# Covering a Strand-and-Loop Surface with Two Helices

## The surface to be covered

The surface that the binder covers is a mixture of greasy patches and charged edges. Its center is an exposed tryptophan, W3, on a strand beside L77. To one side, L32 and T33 lead into a loop at P34, with M75 on another loop nearby. To the other side lie K20 and N21, which are polar, and the acidic E6 is also within reach. All of these belong to the target, the C-terminal domain of a U32 family peptidase from *Marinimicrobium alkaliphilum*.

Target sequence: QQWVAEPVAEQGGWTEVDAKNGFAVGDRLTLLTPAGNHTFTPTALRDKTGQPIERAPGSGHRVQLQLPEGCEPSMALVVREL

The binder is a 64-residue miniprotein that meets this surface with two helices. Helix 1 supplies E6, N9, A10, L13, L17 and E20; helix 2 supplies H41, N45, D48, L49, A52, R55 and Y56.

Starting binder sequence: SMTPQERENAKGLIRLLGREAADTEEAIRSGEASTPDEKAHLESNLDDLRKARGRYIAPVEASQ

A model of the two together, with the target as the first chain:
Amino acid sequence: QQWVAEPVAEQGGWTEVDAKNGFAVGDRLTLLTPAGNHTFTPTALRDKTGQPIERAPGSGHRVQLQLPEGCEPSMALVVREL
Amino acid sequence: SMTPQERENAKGLIRLLGREAADTEEAIRSGEASTPDEKAHLESNLDDLRKARGRYIAPVEASQ
Repeated sequence: QQWVAEPVAEQGGWTEVDAKNGFAVGDRLTLLTPAGNHTFTPTALRDKTGQPIERAPGSGHRVQLQLPEGCEPSMALVVREL
Repeated sequence: SMTPQERENAKGLIRLLGREAADTEEAIRSGEASTPDEKAHLESNLDDLRKARGRYIAPVEASQ
């Protein structure tokens, strides 16, 4: 597992994350939270302006992804499964 | 306040982030970064890992 993102905001079914390392559409990701863990595979990513992208650059970029239905990203990390 | 299960899960996050920080420290020490840009990225990641780990420690300690 590699830490790739930290959730920072939610709007309109999208979760804005602060990217730490690169990840892409199709990667296996896990939302790790004190309340539980949820593994998912993103089918879409957006940049901070809402434009579709296939890959999140790491380090300091804001990107948007969709979490599985019912997930609450409070105190959460997003990791990429290796 | 955290439930006992939430506290255990948060301790797991603390351990995960600690392991990733230690691995990042070793990568820096061993010279695995082949360029200054790669080294700066590893150092930035290490700083972020330490900050993130610290964010879970305070709630865990407060819940005891």

Every structure and every binding effect described here is computed, not measured in a laboratory. Each step is compared with the reference, the best design so far by prediction. Both chains have an E6, so the owner is always stated.

## The P34 loop and the K20 corner

The first step is E6->Q, near the start of the binder's helix 1. Against the target, E6->Q is predicted to make for an unchanged binder, and the reference stays. The binder's E6 lies against the target's P34, and Q6 does the same. Glutamine is nearly the same size as glutamate but uncharged, which suggests that the charge matters little beside a proline.

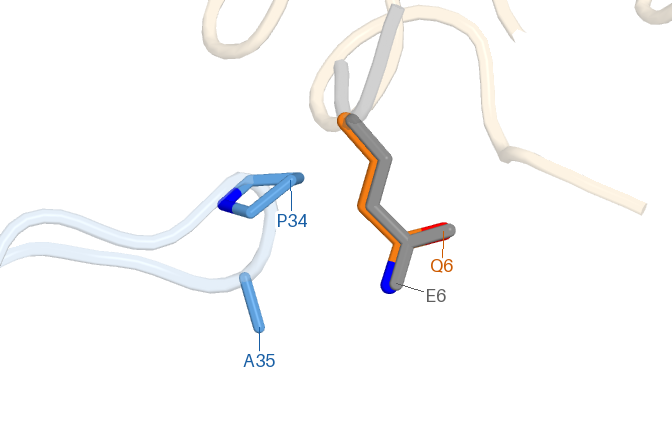
E6->Q on the binder, with the old side chain in gray, the new one in orange and the target's P34 and A35 in blue. In every panel, a dashed line is a polar contact in that particular model; the text counts only contacts that most of the models share.

The next step is D48->T, on the binder's helix 2. D48->T — predicted call: worse. The reference keeps D48. In the reference, D48 touches the target's W3 and forms a salt bridge with the target's K20. With T48, the model settles on no reliable placement, so there are no new contacts to read. Threonine has no charge to offer K20, and that is a plausible reason for the loss.

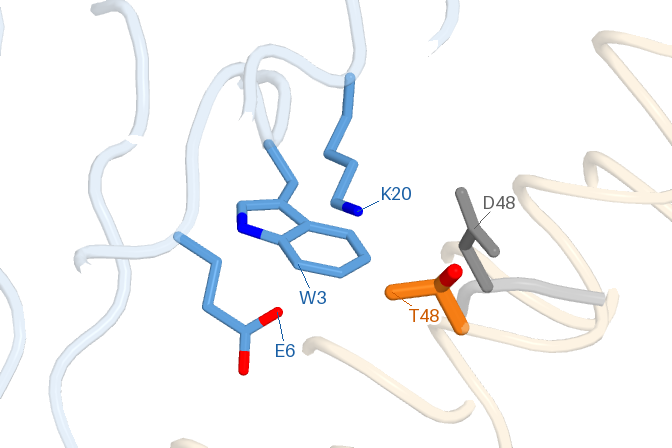
D48->T on the binder, beside the target's W3, E6 and K20.

The third step returns to helix 1 with E6->D. This substitution likely disfavors complex formation, according to the prediction, and is not carried forward. E6 rests against the target's P34, whereas D6 has no dependable modelled position. Aspartate keeps the charge but is shorter, so reach may count for more than charge here.

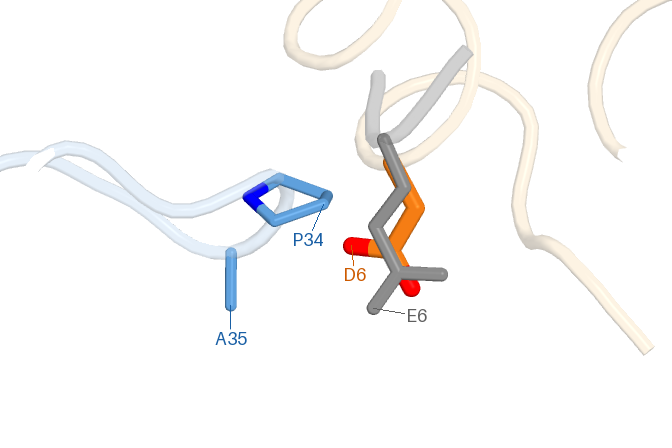
E6->D on the binder, near the target's P34 and A35.

The same position is now given a nonpolar side chain, E6->M. Given E6->M, the model would expect binding that is unaltered, so the reference remains. M6 keeps the contact with the target's P34, and the binder's H41 also comes to touch the target's S59. Methionine is about as long as glutamate, which fits the idea that length is what this position needs.

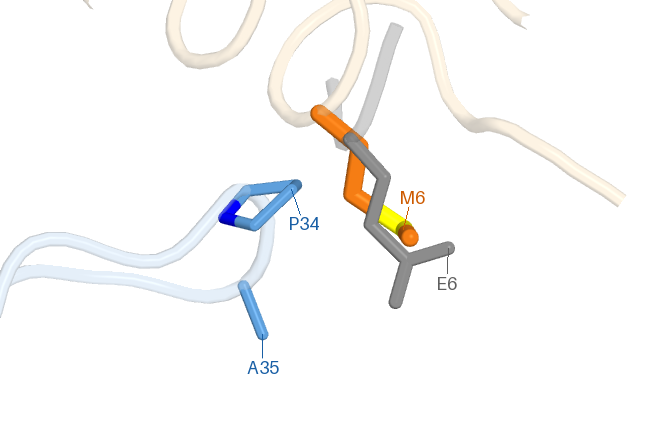
E6->M on the binder, near the target's P34 and A35.

One more step at this position is E6->P. Against the target, E6->P is predicted to make for a worse binder, and it is set aside. The contact between E6 and the target's P34 gives way to a placement the model cannot vouch for. Proline is short and fits poorly within most helices, so either trait may contribute.

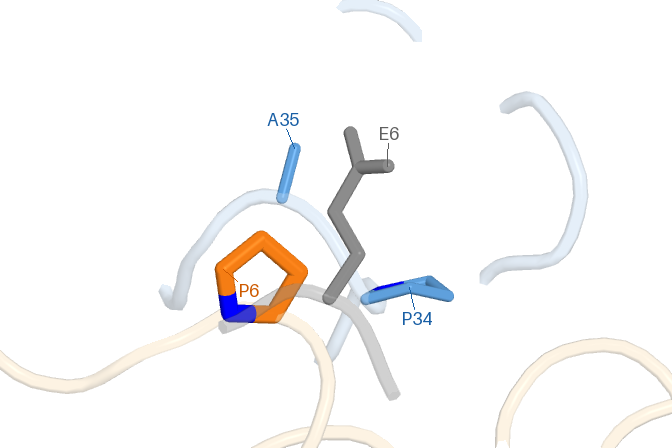
E6->P on the binder, near the target's P34 and A35.

## The W3 face

This step makes two substitutions together: M2->I in the binder's N-terminal loop and N45->H on helix 2. M2->I with N45->H — predicted call: no difference. Neither is carried forward. M2 lies against the target's P34, but I2 holds no lasting contact. N45 hydrogen-bonds to the target's N21, while H45 only grazes the target's W3, K20 and N21. These contacts look weaker, yet the ranking does not move, and the pair cannot show whether one change offsets the other.

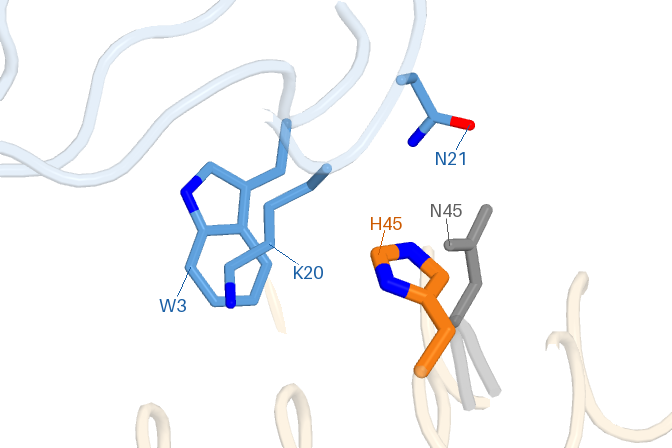
N45->H on the binder, beside the target's W3, K20 and N21.

Next comes L49->Y, on helix 2. This substitution likely leaves complex formation unaffected, as the model sees it, and the reference keeps L49. Leucine and tyrosine both lie against the target's W3. With Y49 in place, the binder's H41 touches the target's S59, and N45 hydrogen-bonds to the backbone of the target's K20. An aromatic ring can meet tryptophan much as leucine does, which may be why little changes.

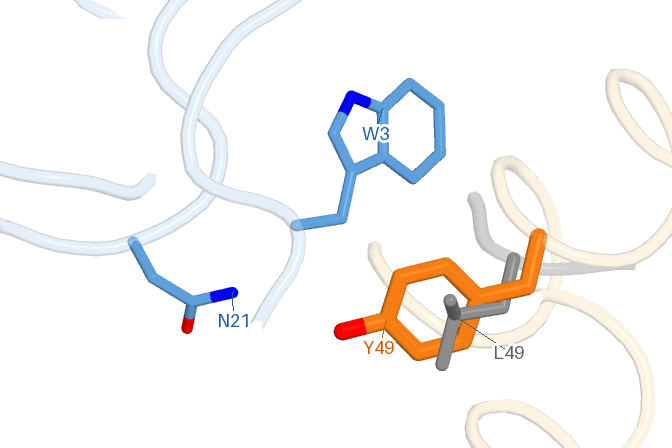
L49->Y on the binder, facing the target's W3 and N21.

The following step is L17->Y, on helix 1. Given L17->Y, the model would expect binding that is greatly diminished, and L17 stays. L17 fits against the target's W3 and L77; Y17 has no trustworthy modelled position. Tyrosine is much larger than leucine and carries a polar hydroxyl, so it may not suit this greasy spot.

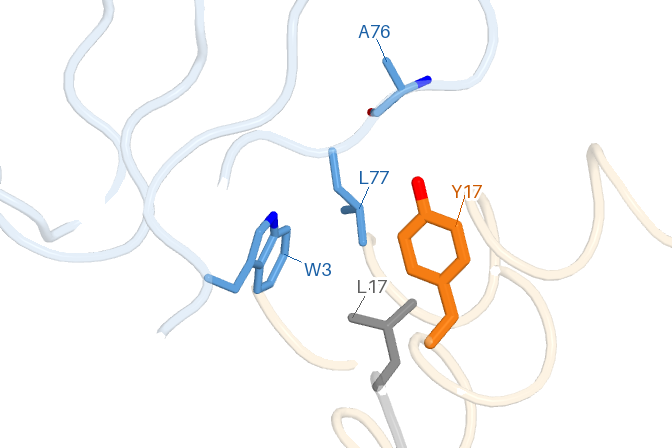
L17->Y on the binder, near the target's W3, A76 and L77.

On helix 2, the next step is A52->H. Against the target, A52->H is predicted to make for a worse binder, and the reference retains alanine. A52 touches only the target's W3. H52 touches W3, E6 and L77 of the target and hydrogen-bonds to that E6, while the binder's H41 reaches the target's S59. The contact list grows as the predicted binding falls, so the contacts do not explain the result. A cost in fitting the larger side chain is possible but not shown.

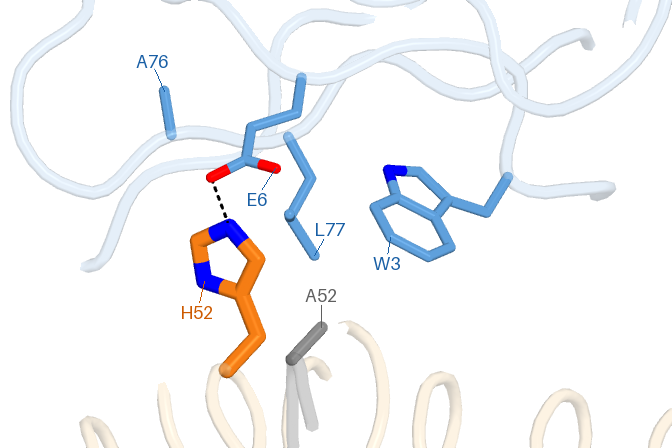
A52->H on the binder, among the target's W3, E6, A76 and L77.

Position 17 on helix 1 now receives a charge, L17->K. L17->K — predicted call: far worse. The substitution is dropped. The contacts that L17 makes with the target's W3 and L77 have no reliable replacement in the model. Lysine is long and charged, and a charge is probably costly against two nonpolar side chains.

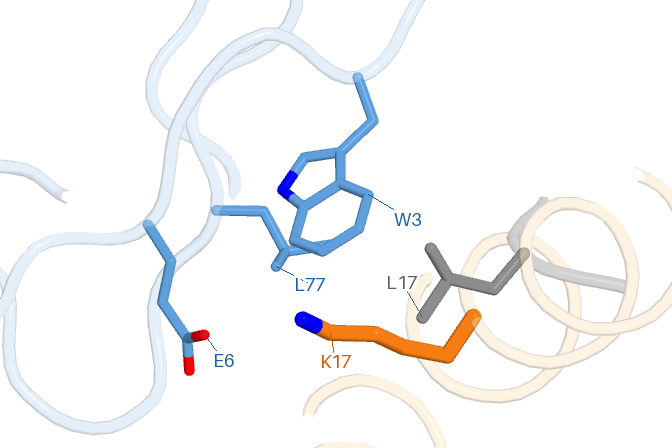
L17->K on the binder, near the target's W3, E6 and L77.

## From L32 across to M75

This step is L13->M, on helix 1. It likely favors complex formation, and the predicted gain is large; M13 enters the reference. L13 touches the target's L32, T33 and P34, and M13 keeps all three while adding L77. Elsewhere, the binder's L16 now meets the target's Q1, and H41 meets S59. Methionine's longer, flexible nonpolar chain may account for the added reach to L77.

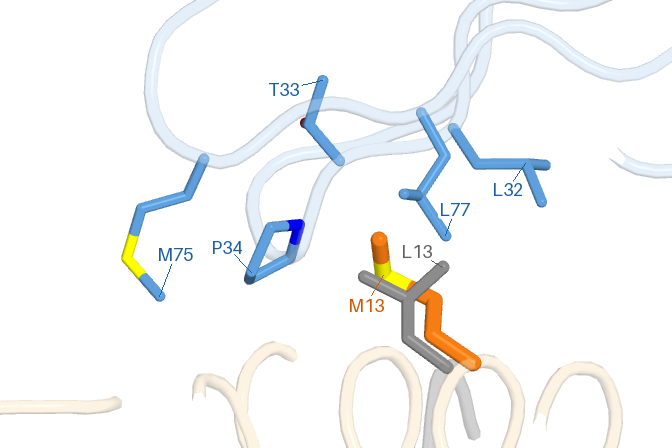
L13->M on the binder, among the target's L32, T33, P34, M75 and L77.

Helix 2 is next, with D48->S. Given D48->S, the model would expect binding that is diminished, so D48 is kept. D48 touches the target's W3 and pairs with the target's K20. S48 still touches W3, but the salt bridge is gone. As with threonine, the missing negative charge is the likely reason.

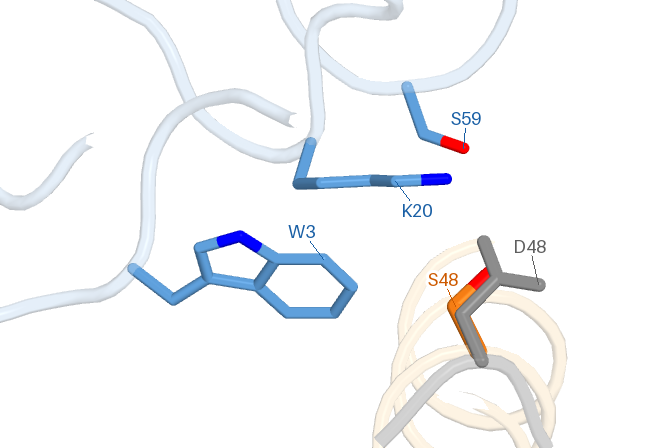
D48->S on the binder, near the target's W3, K20 and S59.

Toward the end of helix 2, the next step is Y56->L. Against the target, Y56->L is predicted to make for a better binder, and L56 joins the reference. Y56 lies against the target's M75 and L77 and hydrogen-bonds to the backbone of M75. L56 keeps only a light touch on M75. The contacts become fewer while the prediction improves, so they offer no explanation.

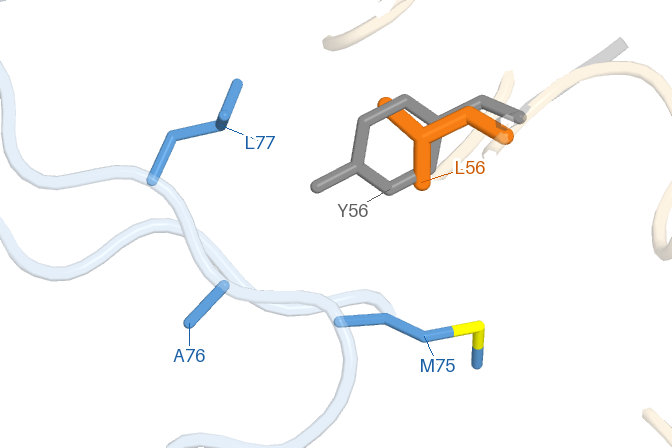
Y56->L on the binder, near the target's M75, A76 and L77.

## The Q1 to V79 edge and its neighbors

The step here is L16->M, on helix 1. L16->M — predicted call: no difference. The reference keeps L16. Leucine rests against the target's Q1 and V79; methionine makes only slight contact with Q1, L32, L77 and V79. Both side chains are nonpolar and similar in size, which may be why the exchange is neutral.

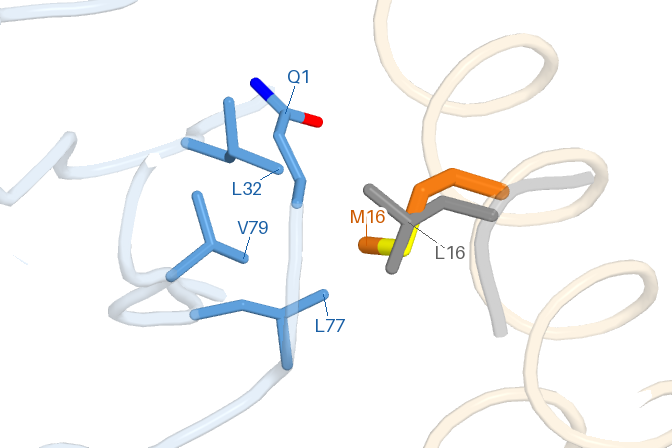
L16->M on the binder, near the target's Q1, L32, L77 and V79.

Two substitutions on helix 2 come together next: S44->R and L49->E. The pair likely favors complex formation, by the model's estimate, and both are carried forward. S44 has only a marginal contact with the target's S59, while R44 forms a salt bridge with the target's D18. Position 49 touches the target's W3 before and after. The binder's D48 now sits near D18, a like charge, and its E20 loses contact with the target's Q2. The new salt bridge is a reasonable source of the gain, but neither substitution is tested alone.

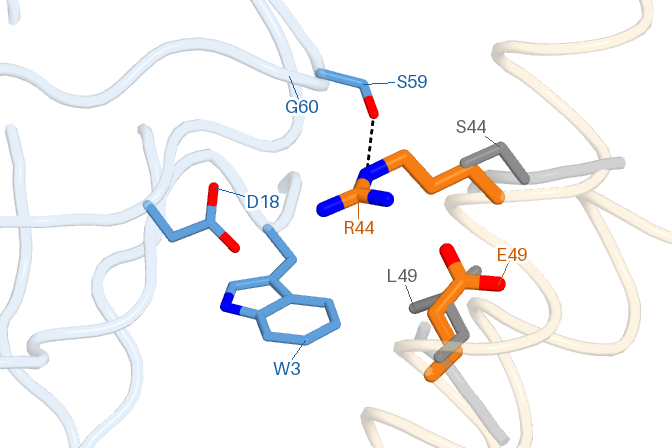
S44->R and L49->E on the binder, near the target's W3, D18, S59 and G60.

Position 16 on helix 1 returns with a polar side chain, L16->Q. Given L16->Q, the model would expect binding that is unaltered, and L16 remains. L16 lies against the target's Q1, which Q16 only skims, while the binder's E20 regains the target's Q2. Since methionine is also neutral here, the position seems to sit at a tolerant edge.

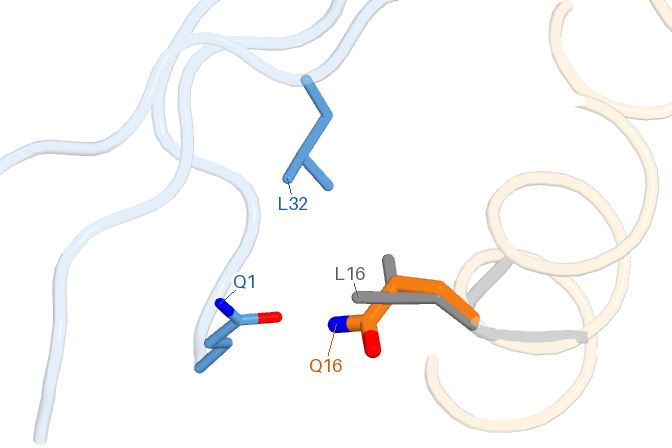
L16->Q on the binder, near the target's Q1 and L32.

Farther along helix 1, the step is E20->W. Against the target, E20->W is predicted to make for a better binder, and W20 enters the reference. E20 touches the target's W3 and hydrogen-bonds to its backbone. W20 gives up that bond but stays against W3 and adds V79. Elsewhere, the binder's H41 hydrogen-bonds to the target's S59, R44 touches S59, and N45 loses its bond to the backbone of K20. A broad aromatic side chain probably suits the nonpolar W3 and V79 better than a charged one.

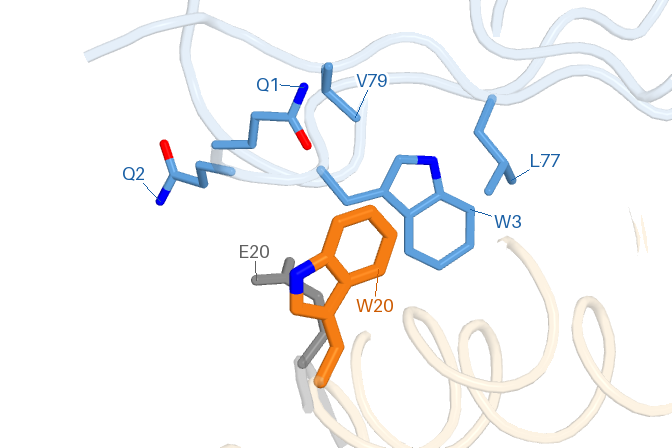
E20->W on the binder, among the target's Q1, Q2, W3, L77 and V79.

## The L32 to P34 stretch

This step is M13->L, on helix 1. M13->L — predicted call: no difference. The reference keeps M13. L13 holds the target's L32, T33 and P34 but loses L77. The binder's M2 also leaves P34, while its P59 gains M75. The opposite exchange brings a large predicted gain in the earlier background, so methionine's advantage appears to depend on the rest of the binder. The contacts do not show why.

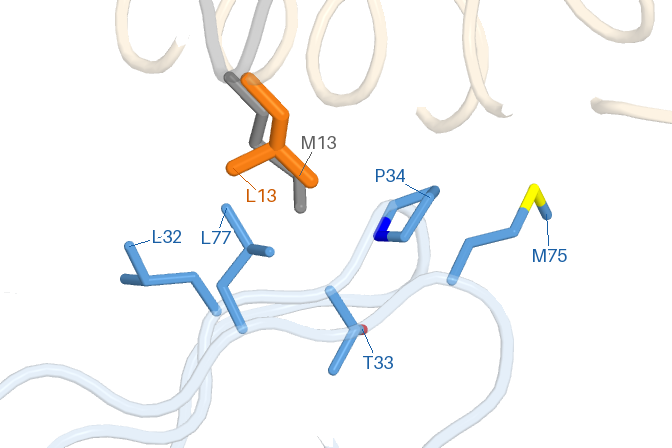
M13->L on the binder, among the target's L32, T33, P34, M75 and L77.

The last step is N9->S, also on helix 1. It likely leaves complex formation unaffected, the prediction suggests, and N9 stays. N9 touches the target's P34 and hydrogen-bonds to its backbone. S9 keeps the touch but not the bond, and the binder's P59 meets the target's M75. That hydrogen bond may therefore contribute little overall.

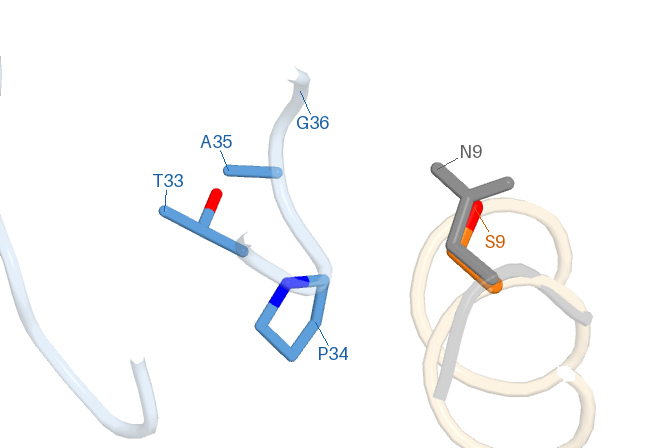
N9->S on the binder, near the target's T33, P34, A35 and G36.

## The finished complex

The best design by prediction is the reference after E20->W. It combines L13->M, Y56->L, S44->R, L49->E and E20->W, and is predicted to bind far better than the starting binder.

Final binder sequence: SMTPQERENAKGMIRLLGRWAADTEEAIRSGEASTPDEKAHLERNLDDERKARGRLIAPVEASQ

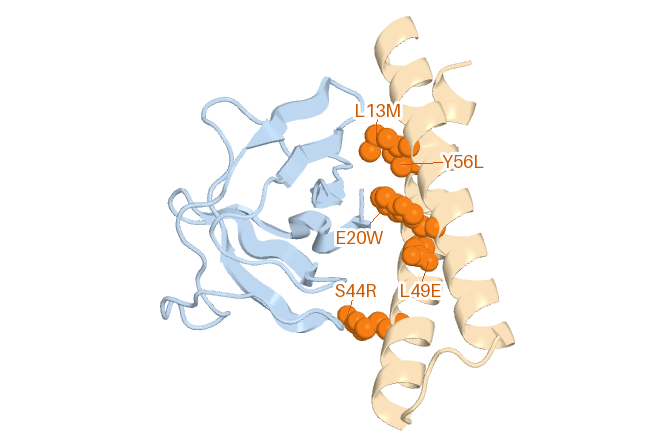
The final complex, with the target in pale blue, the binder in pale orange and the side chains that differ from the start as orange spheres.

## What this target wants from a binder

The predictions favor a nonpolar center with charges placed at its rim. Binder position 17 carries the most sensitive contact tested: leucine suits the target's W3 and L77, while tyrosine and lysine are both strongly disfavored. Position 20 favors tryptophan over glutamate, against W3 and V79. Position 13 wants a nonpolar side chain that covers L32, T33 and P34; methionine helps greatly in one background, but leucine is equivalent in the final one.

At the rim, position 48 favors aspartate, which pairs with the target's K20; serine and threonine, both uncharged, do worse. Arginine at position 44 can pair with the target's D18, though its benefit is not separated from that of glutamate at position 49. Position 49 also accepts tyrosine in place of leucine.

Beside P34, position 6 accepts glutamate, glutamine or methionine, but aspartate and proline are best avoided. Positions 9 and 16 tolerate the substitutions tested. Position 52 favors alanine over histidine, and position 56 leucine over tyrosine, although the contacts explain neither preference. Those two cases carry a general caution: more contacts do not always mean better predicted binding.